# Mutations in a minibinder against a Nitrospirota nucleotidyltransferase domain protein

The target is a polymerase beta nucleotidyltransferase domain-containing protein from Nitrospirota.

Target sequence: MKEQAFKELSGKLAGIFHKIEGVEFAYLFGSVARGNEFSFSDMDIAVYLRGKASLADELRLYSIIGRELKRDNIDLVILNNINNLMLLEDIVGYGRVVYDKNISLRKSFELRVLHDAIDFKYQRKVFAGR

Starting binder sequence: ERARVILRFLTRKAYKLQYRNRIYIKEAEDDPDPDERPFIKFSMKNDIIEFVKKLPKVLEMIKKFDPEEKEEIIKVIEEILEVLVELWKELQ

Computed backbone of the complex, before any changes:
């Protein structure tokens, strides 16, 4: 039942993203992806766009998703512009892929996130004498 | 319509940022590893900085909006800035 609901949502999102030029891959993350959601919980969606992503691109995508899903409780994260390593780790580690047009790009992105998080923690320990 | 999308976008972003901050701080209190707090603080500060960077861009986008719509969005931005200052203080 929960898995069937995910498959239906994933299919709907994939259909939306397929019609939008430049979406390379996307995840569901947060409470929905972790299985810690409540009824009518927020929907956390992460999207990687081809090329440089502007605020106008982000707002357009936000508007399209909200209209197509008929929801106003969406948080949209554009992966191209995010520098929150903890959030990136959460998306890569616990998120569920809902759209993937470019698996090579996605795998490279995921590896970069893991390396950056490890690098931060290692350099932090070295400078702090730990 | 664009105004309402922008208002919803801004308020959702502010809410999610506050929510993540609460969750991450709670996780740090439940985890005795002293190295996780600096990582959490760094990550959250970057999230705040990225949100702050969007605000001037929003102001540019709404220059030609109806005066009432523009005023409403500016008021929400002012409220968001107060929230961001408080979050930043918590991360010190």
């Amino acid at each position: 039942m929960k898995e069937q609901a995910f498959k239906e949502l994933s299919g709907k999102l994939a259909g939306i993203f397929h019609k939008i030029e430049g979406v390379e891959f996307a995840y569901l993350f947060g409470s929905v992806a972790r299985g810690n959601e409540f009824s009518f919980s927020d929907m956390d969606i992460a999207v990687y766009l081809r090329g440089k992503a502007s605020l106008a691109d982000e707002l357009r995508l936000y508007s399209i998703i909200g209209r197509e899903l008929k929801r106003d409780n969406i948080d949209l994260v554009i992966l191209n512009n995010i520098n929150n390593l903890m959030l990136l780790e959460d998306i890569v580690g616990y998120g569920r892929v809902v759209y993937d047009k470019n698996i090579s790009l996605r795998k490279s992105f995921e590896l970069r996130v893991l390396h950056d998080a490890i690098d931060f923690k290692y350099q932090r320990k070295v400078f702090a004498g730990r | 319509e664009r105004a309402r999308v922008i208002l919803r976008f801004l308020t959702r972003k502010a809410y999610k940022l506050q929510y993540r901050n609460r969750i991450y701080i709670k996780e740090a209190e439940d985890d005795p590893d002293p190295d996780e707090r600096p990582f959490i603080k760094f990550s959250m500060k970057n999230d705040i900085i990225e949100f702050v960077k969007k605000l001037p861009k929003v102001l540019e986008m709404i220059k030609k909006f109806d005066p009432e719509e523009k005023e409403e969005i500016i008021k929400v931005i002012e409220e968001i800035l107060e929230v961001l200052v408080e979050l930043w203080k918590e991360l010190q």

All structures and binding effects described here are predicted by computation, not measured experimentally.

## Pro38 to Asp and Ser43 to Asn

In the binder's second helix, Pro38 rests against the target's Arg124, while Ser43 contacts Asn84 and hydrogen-bonds to the Met86 backbone. Mutating both is predicted to be tolerated, and the starting design remains the reference. Asp38 finds no lasting partner, but Asn43 bonds to the target's Leu85 backbone instead, which may compensate.

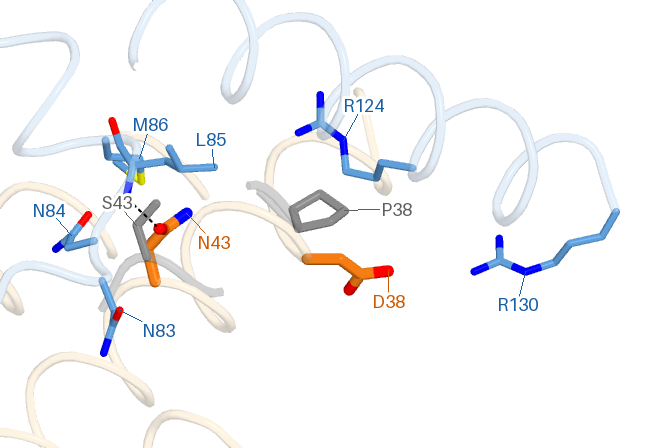
Ser43 to Asn and Pro38 to Asp near the target's Asn84, Leu85, Met86 and Arg124, with old side chains gray, new ones orange and target residues blue. Each close-up shows one of several predicted models, with close polar atoms joined by dashes; only those that persist from model to model count as bonds in the text.

## Ile6 to Leu and Ile40 to Leu

Ile6, in the first helix, meets the target's Leu59, and Ile40 meets its Met86. This step is predicted to impair binding. Both leucines keep those partners, although the binder's Val5 loses the target's Ser63. Altered branching may fit less snugly.

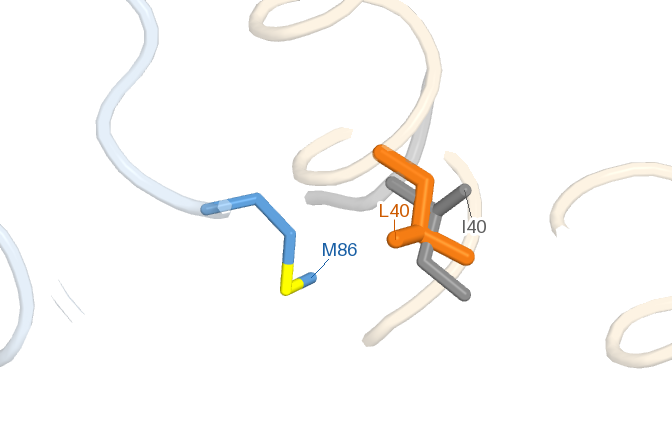
Ile40 to Leu beside the target's Met86.

## Ser43 to Pro and Lys54 to Arg

Ser43 bonds to the target's Met86 backbone, while Lys54 touches its Leu55 and forms a salt bridge with Glu58. The mutations are predicted to be damaging. Arg54 keeps only the bridge, Pro43 merely grazes Asn84, and the binder's Phe39 loses Leu85 and Met86. Proline cannot donate a hydrogen bond and probably distorts the helix.

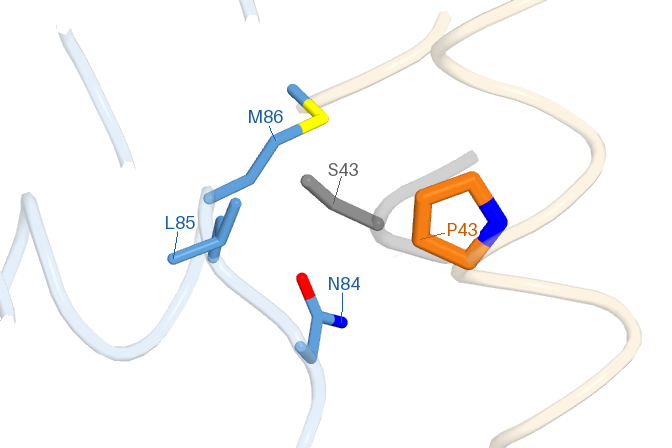
Ser43 to Pro near the target's Asn84, Leu85 and Met86.

## Ile6 to Met and Glu50 to Leu

Ile6 lies against the target's Leu59, and Glu50 hydrogen-bonds to its Asn83. Replacing them is predicted to be tolerated, without displacing the reference. Flexible Met6 still reaches Leu59, and Leu50 settles against Asn81, so the lost hydrogen bond appears dispensable.

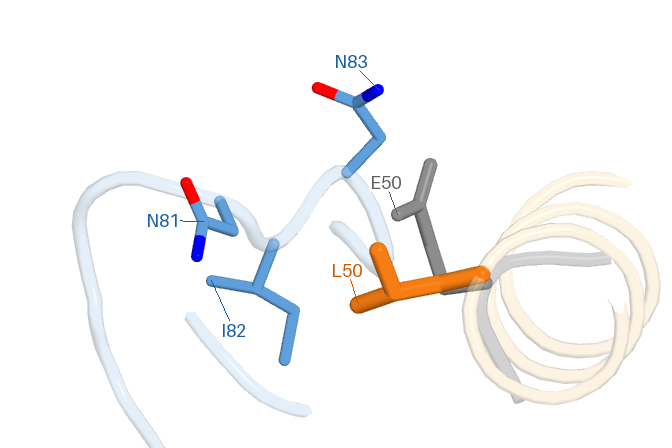
Glu50 to Leu beside the target's Asn81, Ile82 and Asn83.

## Arg20 to His and Met61 to Val

Arg20, in the first helix, pairs with the target's Asp75 and touches Leu87; Met61, in the second, spans its Leu55, Ala56 and Leu59. This step is predicted to impair binding severely. His20 holds no persistent contact, Val61 retains only Leu59, and Asp75 trades the binder's Lys13 for Arg12 and Lys16. Both replacements probably lack reach, and histidine is largely uncharged.

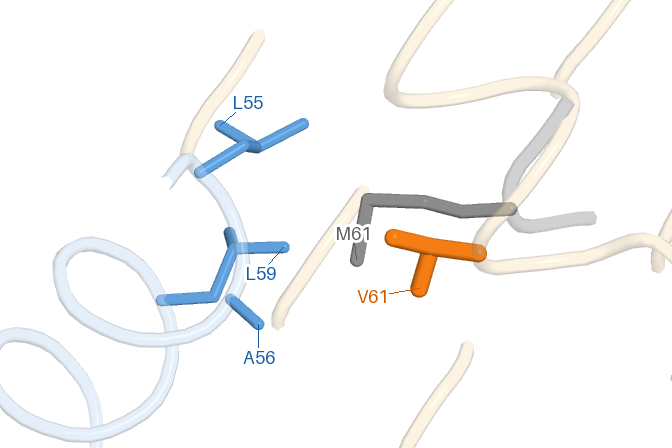
Met61 to Val near the target's Leu55, Ala56 and Leu59.

## Val5 to Thr and Phe39 to Tyr

Val5 touches the target's Tyr62 and Ser63, while Phe39 sits among its Leu85, Met86, Glu89, Phe120 and Lys121. The pair is predicted to be tolerated, and neither mutation is carried forward. Tyr39 preserves the ring's contacts and adds a hydrogen bond to Glu89, while Thr5 loses Ser63. A gain and a loss may cancel.

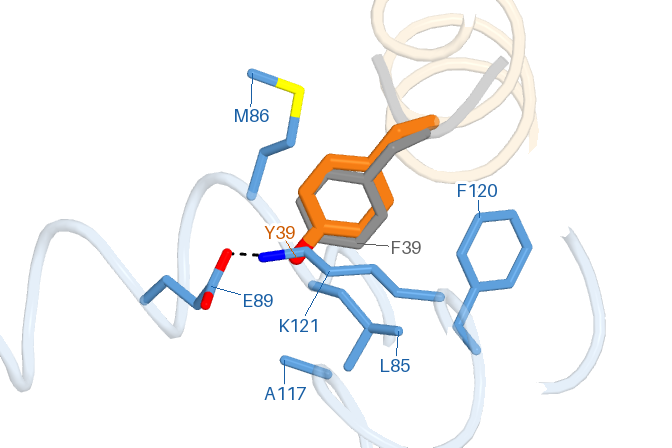
Phe39 to Tyr among the target's Leu85, Met86, Glu89, Phe120 and Lys121.

## Phe9 to Pro and Asn46 to Gln

Phe9 covers the target's Leu55, Glu58, Leu59 and Tyr62, and Asn46 hydrogen-bonds to its Asn83 backbone. These mutations are predicted to be highly damaging. Pro9 loses Leu55 and Glu58, Gln46 touches Asn83 without bonding, and the binder's Lys13 parts from Glu58. Proline likely both uncovers a hydrophobic patch and disrupts the first helix.

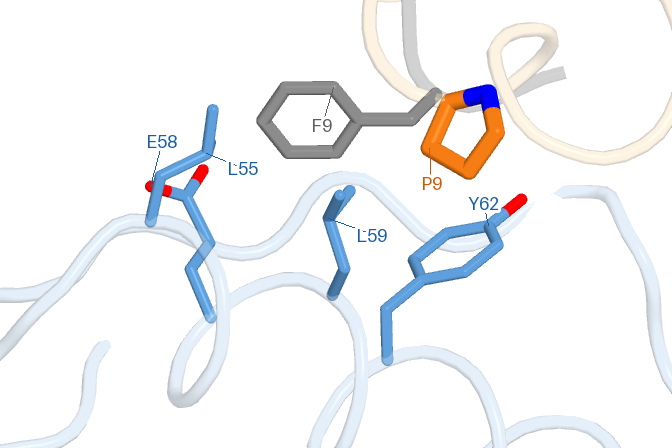
Phe9 to Pro against the target's Leu55, Glu58, Leu59 and Tyr62.

## Ile23 to Ser and Pro34 to Glu

Neither Ile23, in the first helix, nor Pro34, in the connecting loop, consistently touches the target. The step is predicted to improve binding, and this variant becomes the reference. Ser23 and Glu34 make no lasting contact either, so direct interactions do not explain the gain.

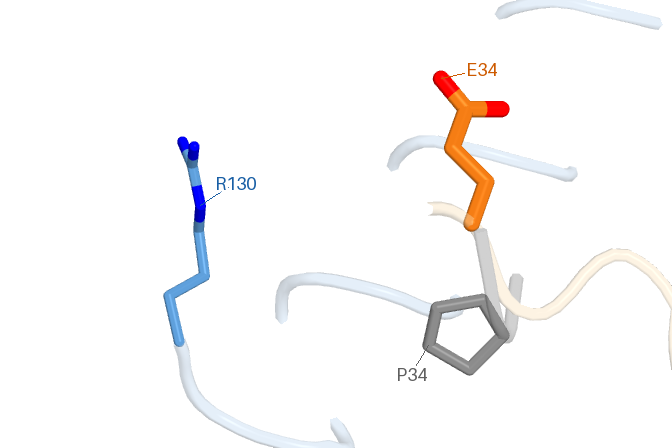
Pro34 to Glu, shown with the target's Arg130.

## Tyr24 to Val and Phe39 to Leu

In the reference, Tyr24 touches the target's Met86 and bonds to its Leu87 backbone, while Phe39 contacts Leu85, Met86, Phe120 and Lys121. Removing both rings is predicted to be damaging. Val24 falls out of contact and Leu39 loses Lys121, suggesting that smaller aliphatic side chains cover this surface poorly.

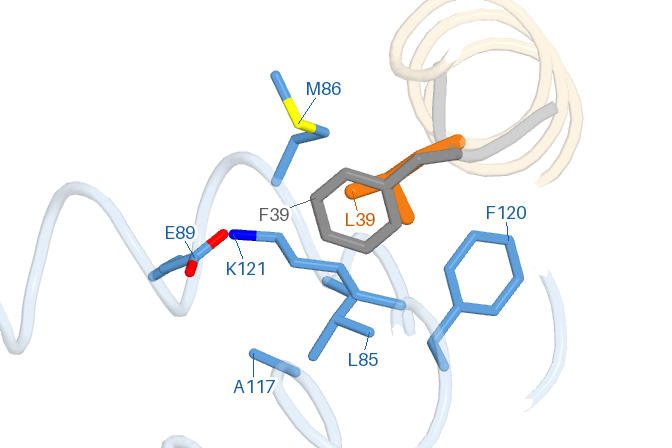
Phe39 to Leu among the target's Leu85, Met86, Phe120 and Lys121.

## Phe42 to Ala and Lys57 to Ile

Phe42 leans on the target's Leu85 and Phe120, and Lys57 on its Leu55. The substitutions are predicted to be tolerated, leaving the reference unchanged. Ala42 keeps only Phe120, while Ile57 retains Leu55. The binder's Phe39 now reaches the target's Ala117 and Ser43 bonds to Asn84, possibly offsetting the lost ring.

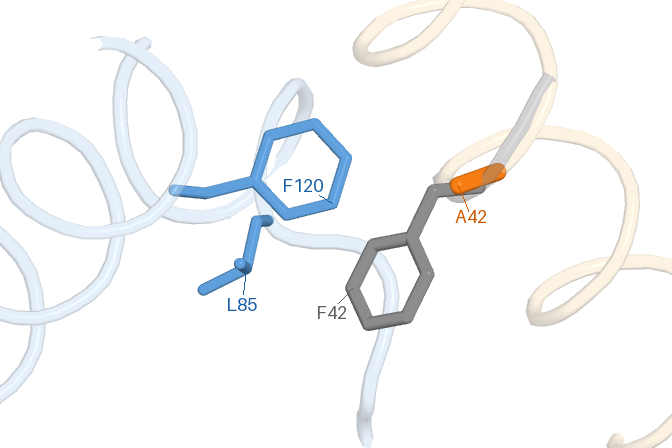
Phe42 to Ala beside the target's Leu85 and Phe120.

## Val5 to Phe and Arg20 to Asn

Val5 sits against the target's Tyr62 and Ser63, and Arg20 forms its salt bridge with Asp75. A severe impairment of binding is predicted for this pair. The binder cannot be placed reliably, so its new contacts are unknown. Crowding at position 5 or lost charge at position 20 could be responsible.

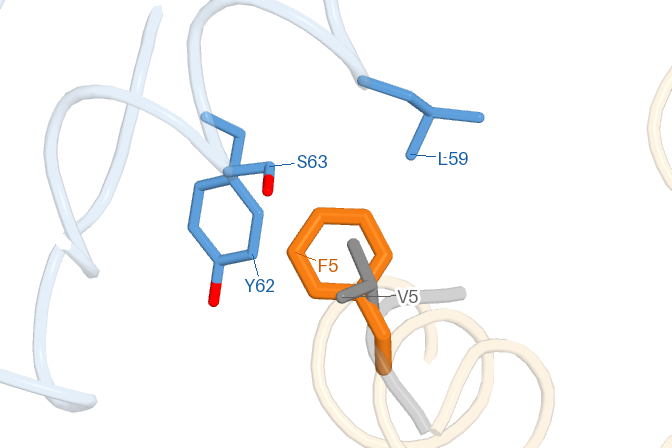
Val5 to Phe near the target's Leu59, Tyr62 and Ser63.

## Arg20 to Tyr and Lys57 to Tyr

Arg20 engages the target's Asp75 and Leu87, while Lys57 contacts its Leu55. Introducing tyrosines is predicted to be very damaging. Both keep their leucine partners, but Tyr20 cannot form a salt bridge, and Asp75 again exchanges the binder's Lys13 for Arg12 and Lys16. Bulk seems a poor substitute for arginine's charge.

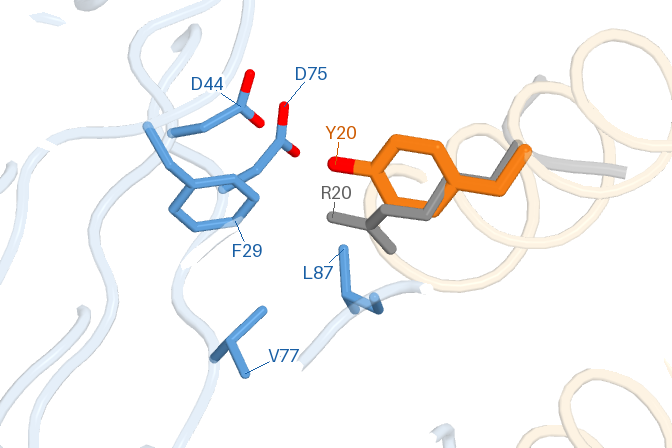
Arg20 to Tyr near the target's Asp44, Asp75 and Leu87.

## Lys13 to Pro and Phe39 to Met

Lys13 pairs with the target's Glu58 and Asp75 and bonds to its Leu76 backbone; Phe39 occupies the patch around Met86 and Phe120. This step is predicted to impair binding greatly. No dependable bound arrangement emerges. Proline removes a well-connected charge and probably kinks the helix, though losing the aromatic ring may contribute.

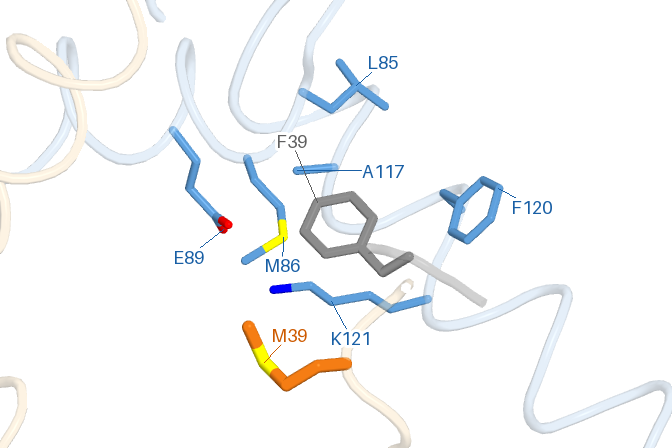
Phe39 to Met, with the variant overlaid on the reference's pose, near the target's Leu85, Met86 and Phe120.

## Lys13 to Arg and Arg20 to Lys

Lys13 and Arg20 share the target's Asp75 as a salt-bridge partner. Swapping them is predicted to be severely damaging. Arg13 keeps the target's Glu58 and Leu76, Lys20 only brushes Asn84, and neither pairs with Asp75. Since net charge is unchanged, the length and shape of each basic side chain apparently matter.

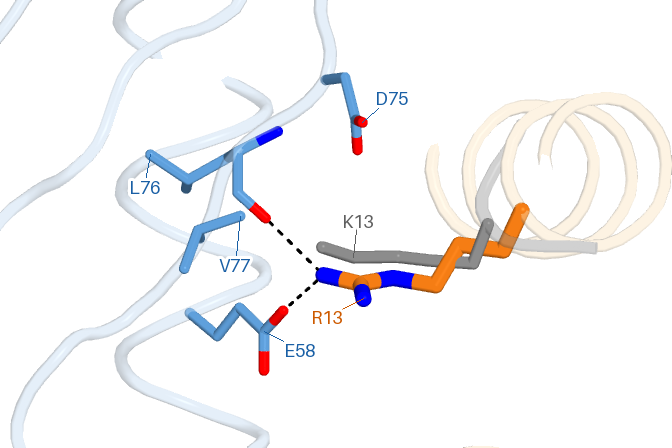
Lys13 to Arg beside the target's Glu58, Asp75 and Leu76.

## Lys16 to Arg and Pro38 to Val

Lys16 forms salt bridges with the target's Asp42 and Asp44 and touches Asp75, while Pro38 meets its Arg124. Together the mutations are predicted to impair binding. Both replacements keep these partners, and the binder's Asp35 and Glu36 even gain salt bridges, although its Phe42 loses the target's Leu85. The contacts offer no clear explanation.

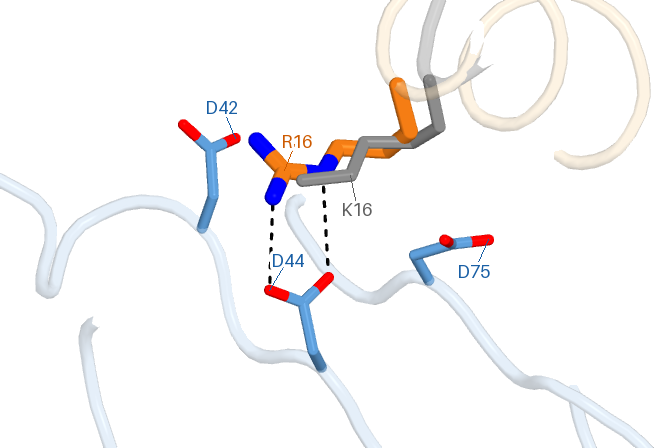
Lys16 to Arg among the target's Asp42, Asp44 and Asp75.

## Phe39 to Tyr and Glu50 to His

Phe39 nestles among the target's Leu85, Met86, Phe120 and Lys121, and Glu50 bonds to its Asn83. The combination is predicted to be advantageous and becomes the reference. Tyr39 retains those contacts and hydrogen-bonds to Glu89, while His50 lies against Asn81 and bonds to its backbone. Each offers a ring with a polar group, but Tyr39 brought no net gain alongside Thr5, so neither can be credited alone.

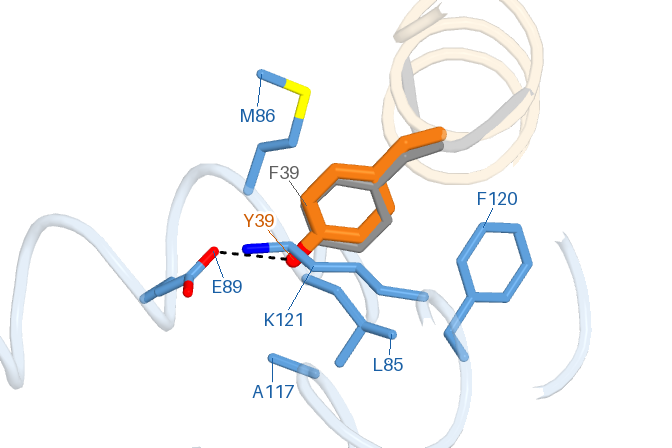
Phe39 to Tyr with the target's Leu85, Met86, Glu89, Phe120 and Lys121.

## Asn46 to Ile and Val58 to Thr

Asn46 bonds to the target's Asn83 backbone, whereas Val58 only skims its Leu55. This step is predicted to be damaging. Thr58 stays marginal, Ile46 touches Asn83 without bonding, and the binder's Tyr24 loses its bond to the target's Leu87. A nonpolar side chain probably suits this asparagine-rich loop poorly.

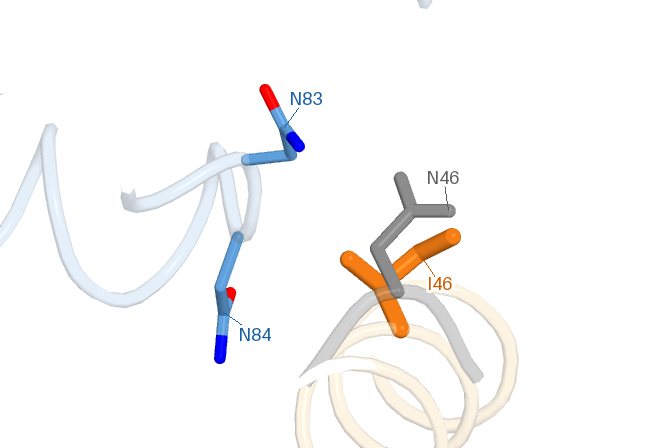
Asn46 to Ile beside the target's Asn83 and Asn84.

## Phe9 to Val and Glu34 to Arg

Phe9 spans the target's Leu55, Glu58, Leu59 and Tyr62, while Glu34 has no regular partner. The mutations are predicted to impair binding sharply. Arg34 remains unengaged, and Val9, like proline earlier, keeps only Leu59 and Tyr62. This points to a need for a large side chain, although the loop's charge reversal may also matter.

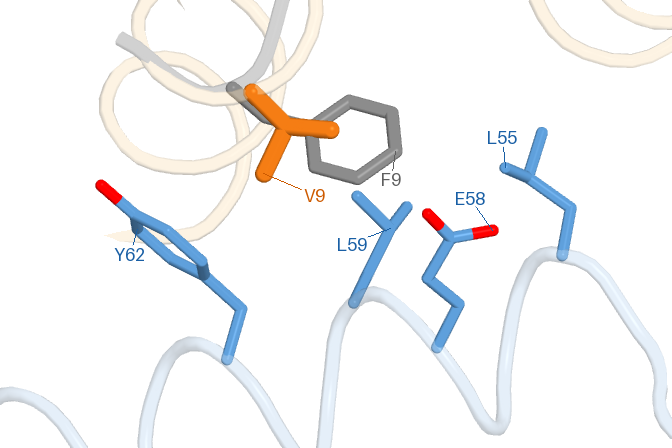
Phe9 to Val against the target's Leu55, Glu58, Leu59 and Tyr62.

## The final design and what the target favors

The best design carries Ile23 to Ser, Pro34 to Glu, Phe39 to Tyr and Glu50 to His. It is predicted to bind far better than the starting design, with a confidently modelled interface.

Final binder sequence: ERARVILRFLTRKAYKLQYRNRSYIKEAEDDPDEDERPYIKFSMKNDIIHFVKKLPKVLEMIKKFDPEEKEEIIKVIEEILEVLVELWKELQ

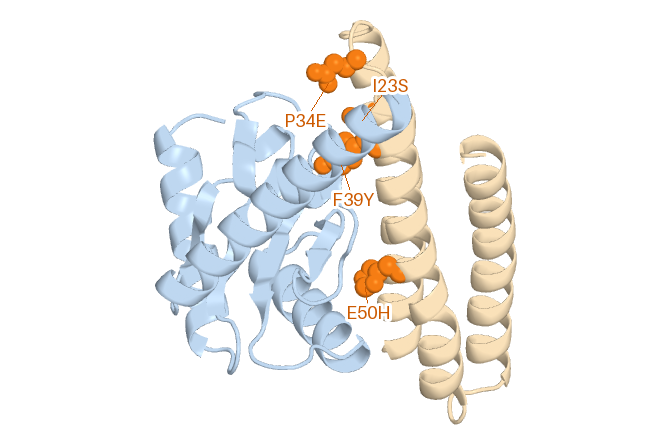
The whole final complex, with the target pale blue, the binder pale orange and side chains that differ from the start as orange spheres.

Because mutations come in pairs, preferences at single positions are inferences. The predictions favor basic residues along the binder's first helix, facing the target's Asp42, Asp44 and Asp75, especially Lys13, Lys16 and Arg20. Every variant replacing Arg20 is predicted to be far weaker, even with lysine. Over the target's Leu55, Leu59 and Tyr62, they favor large hydrophobic side chains such as the binder's Phe9 and Met61.

Around the target's Met86, aromatic residues are preferred at binder positions 24 and 39, with Tyr39 also reaching Glu89. The target's loop from Asn81 to Asn84 suits hydrogen-bonding partners such as Ser43, Asn46 and His50. Binder positions 42 and 57 appear more permissive, and Ser23 with Glu34 is favored despite lacking steady contact.

The predictions argue against prolines within the contacting helices, shrinking Phe9, removing the aromatic rings at 24 and 39, and treating lysine and arginine, or isoleucine and leucine, as interchangeable.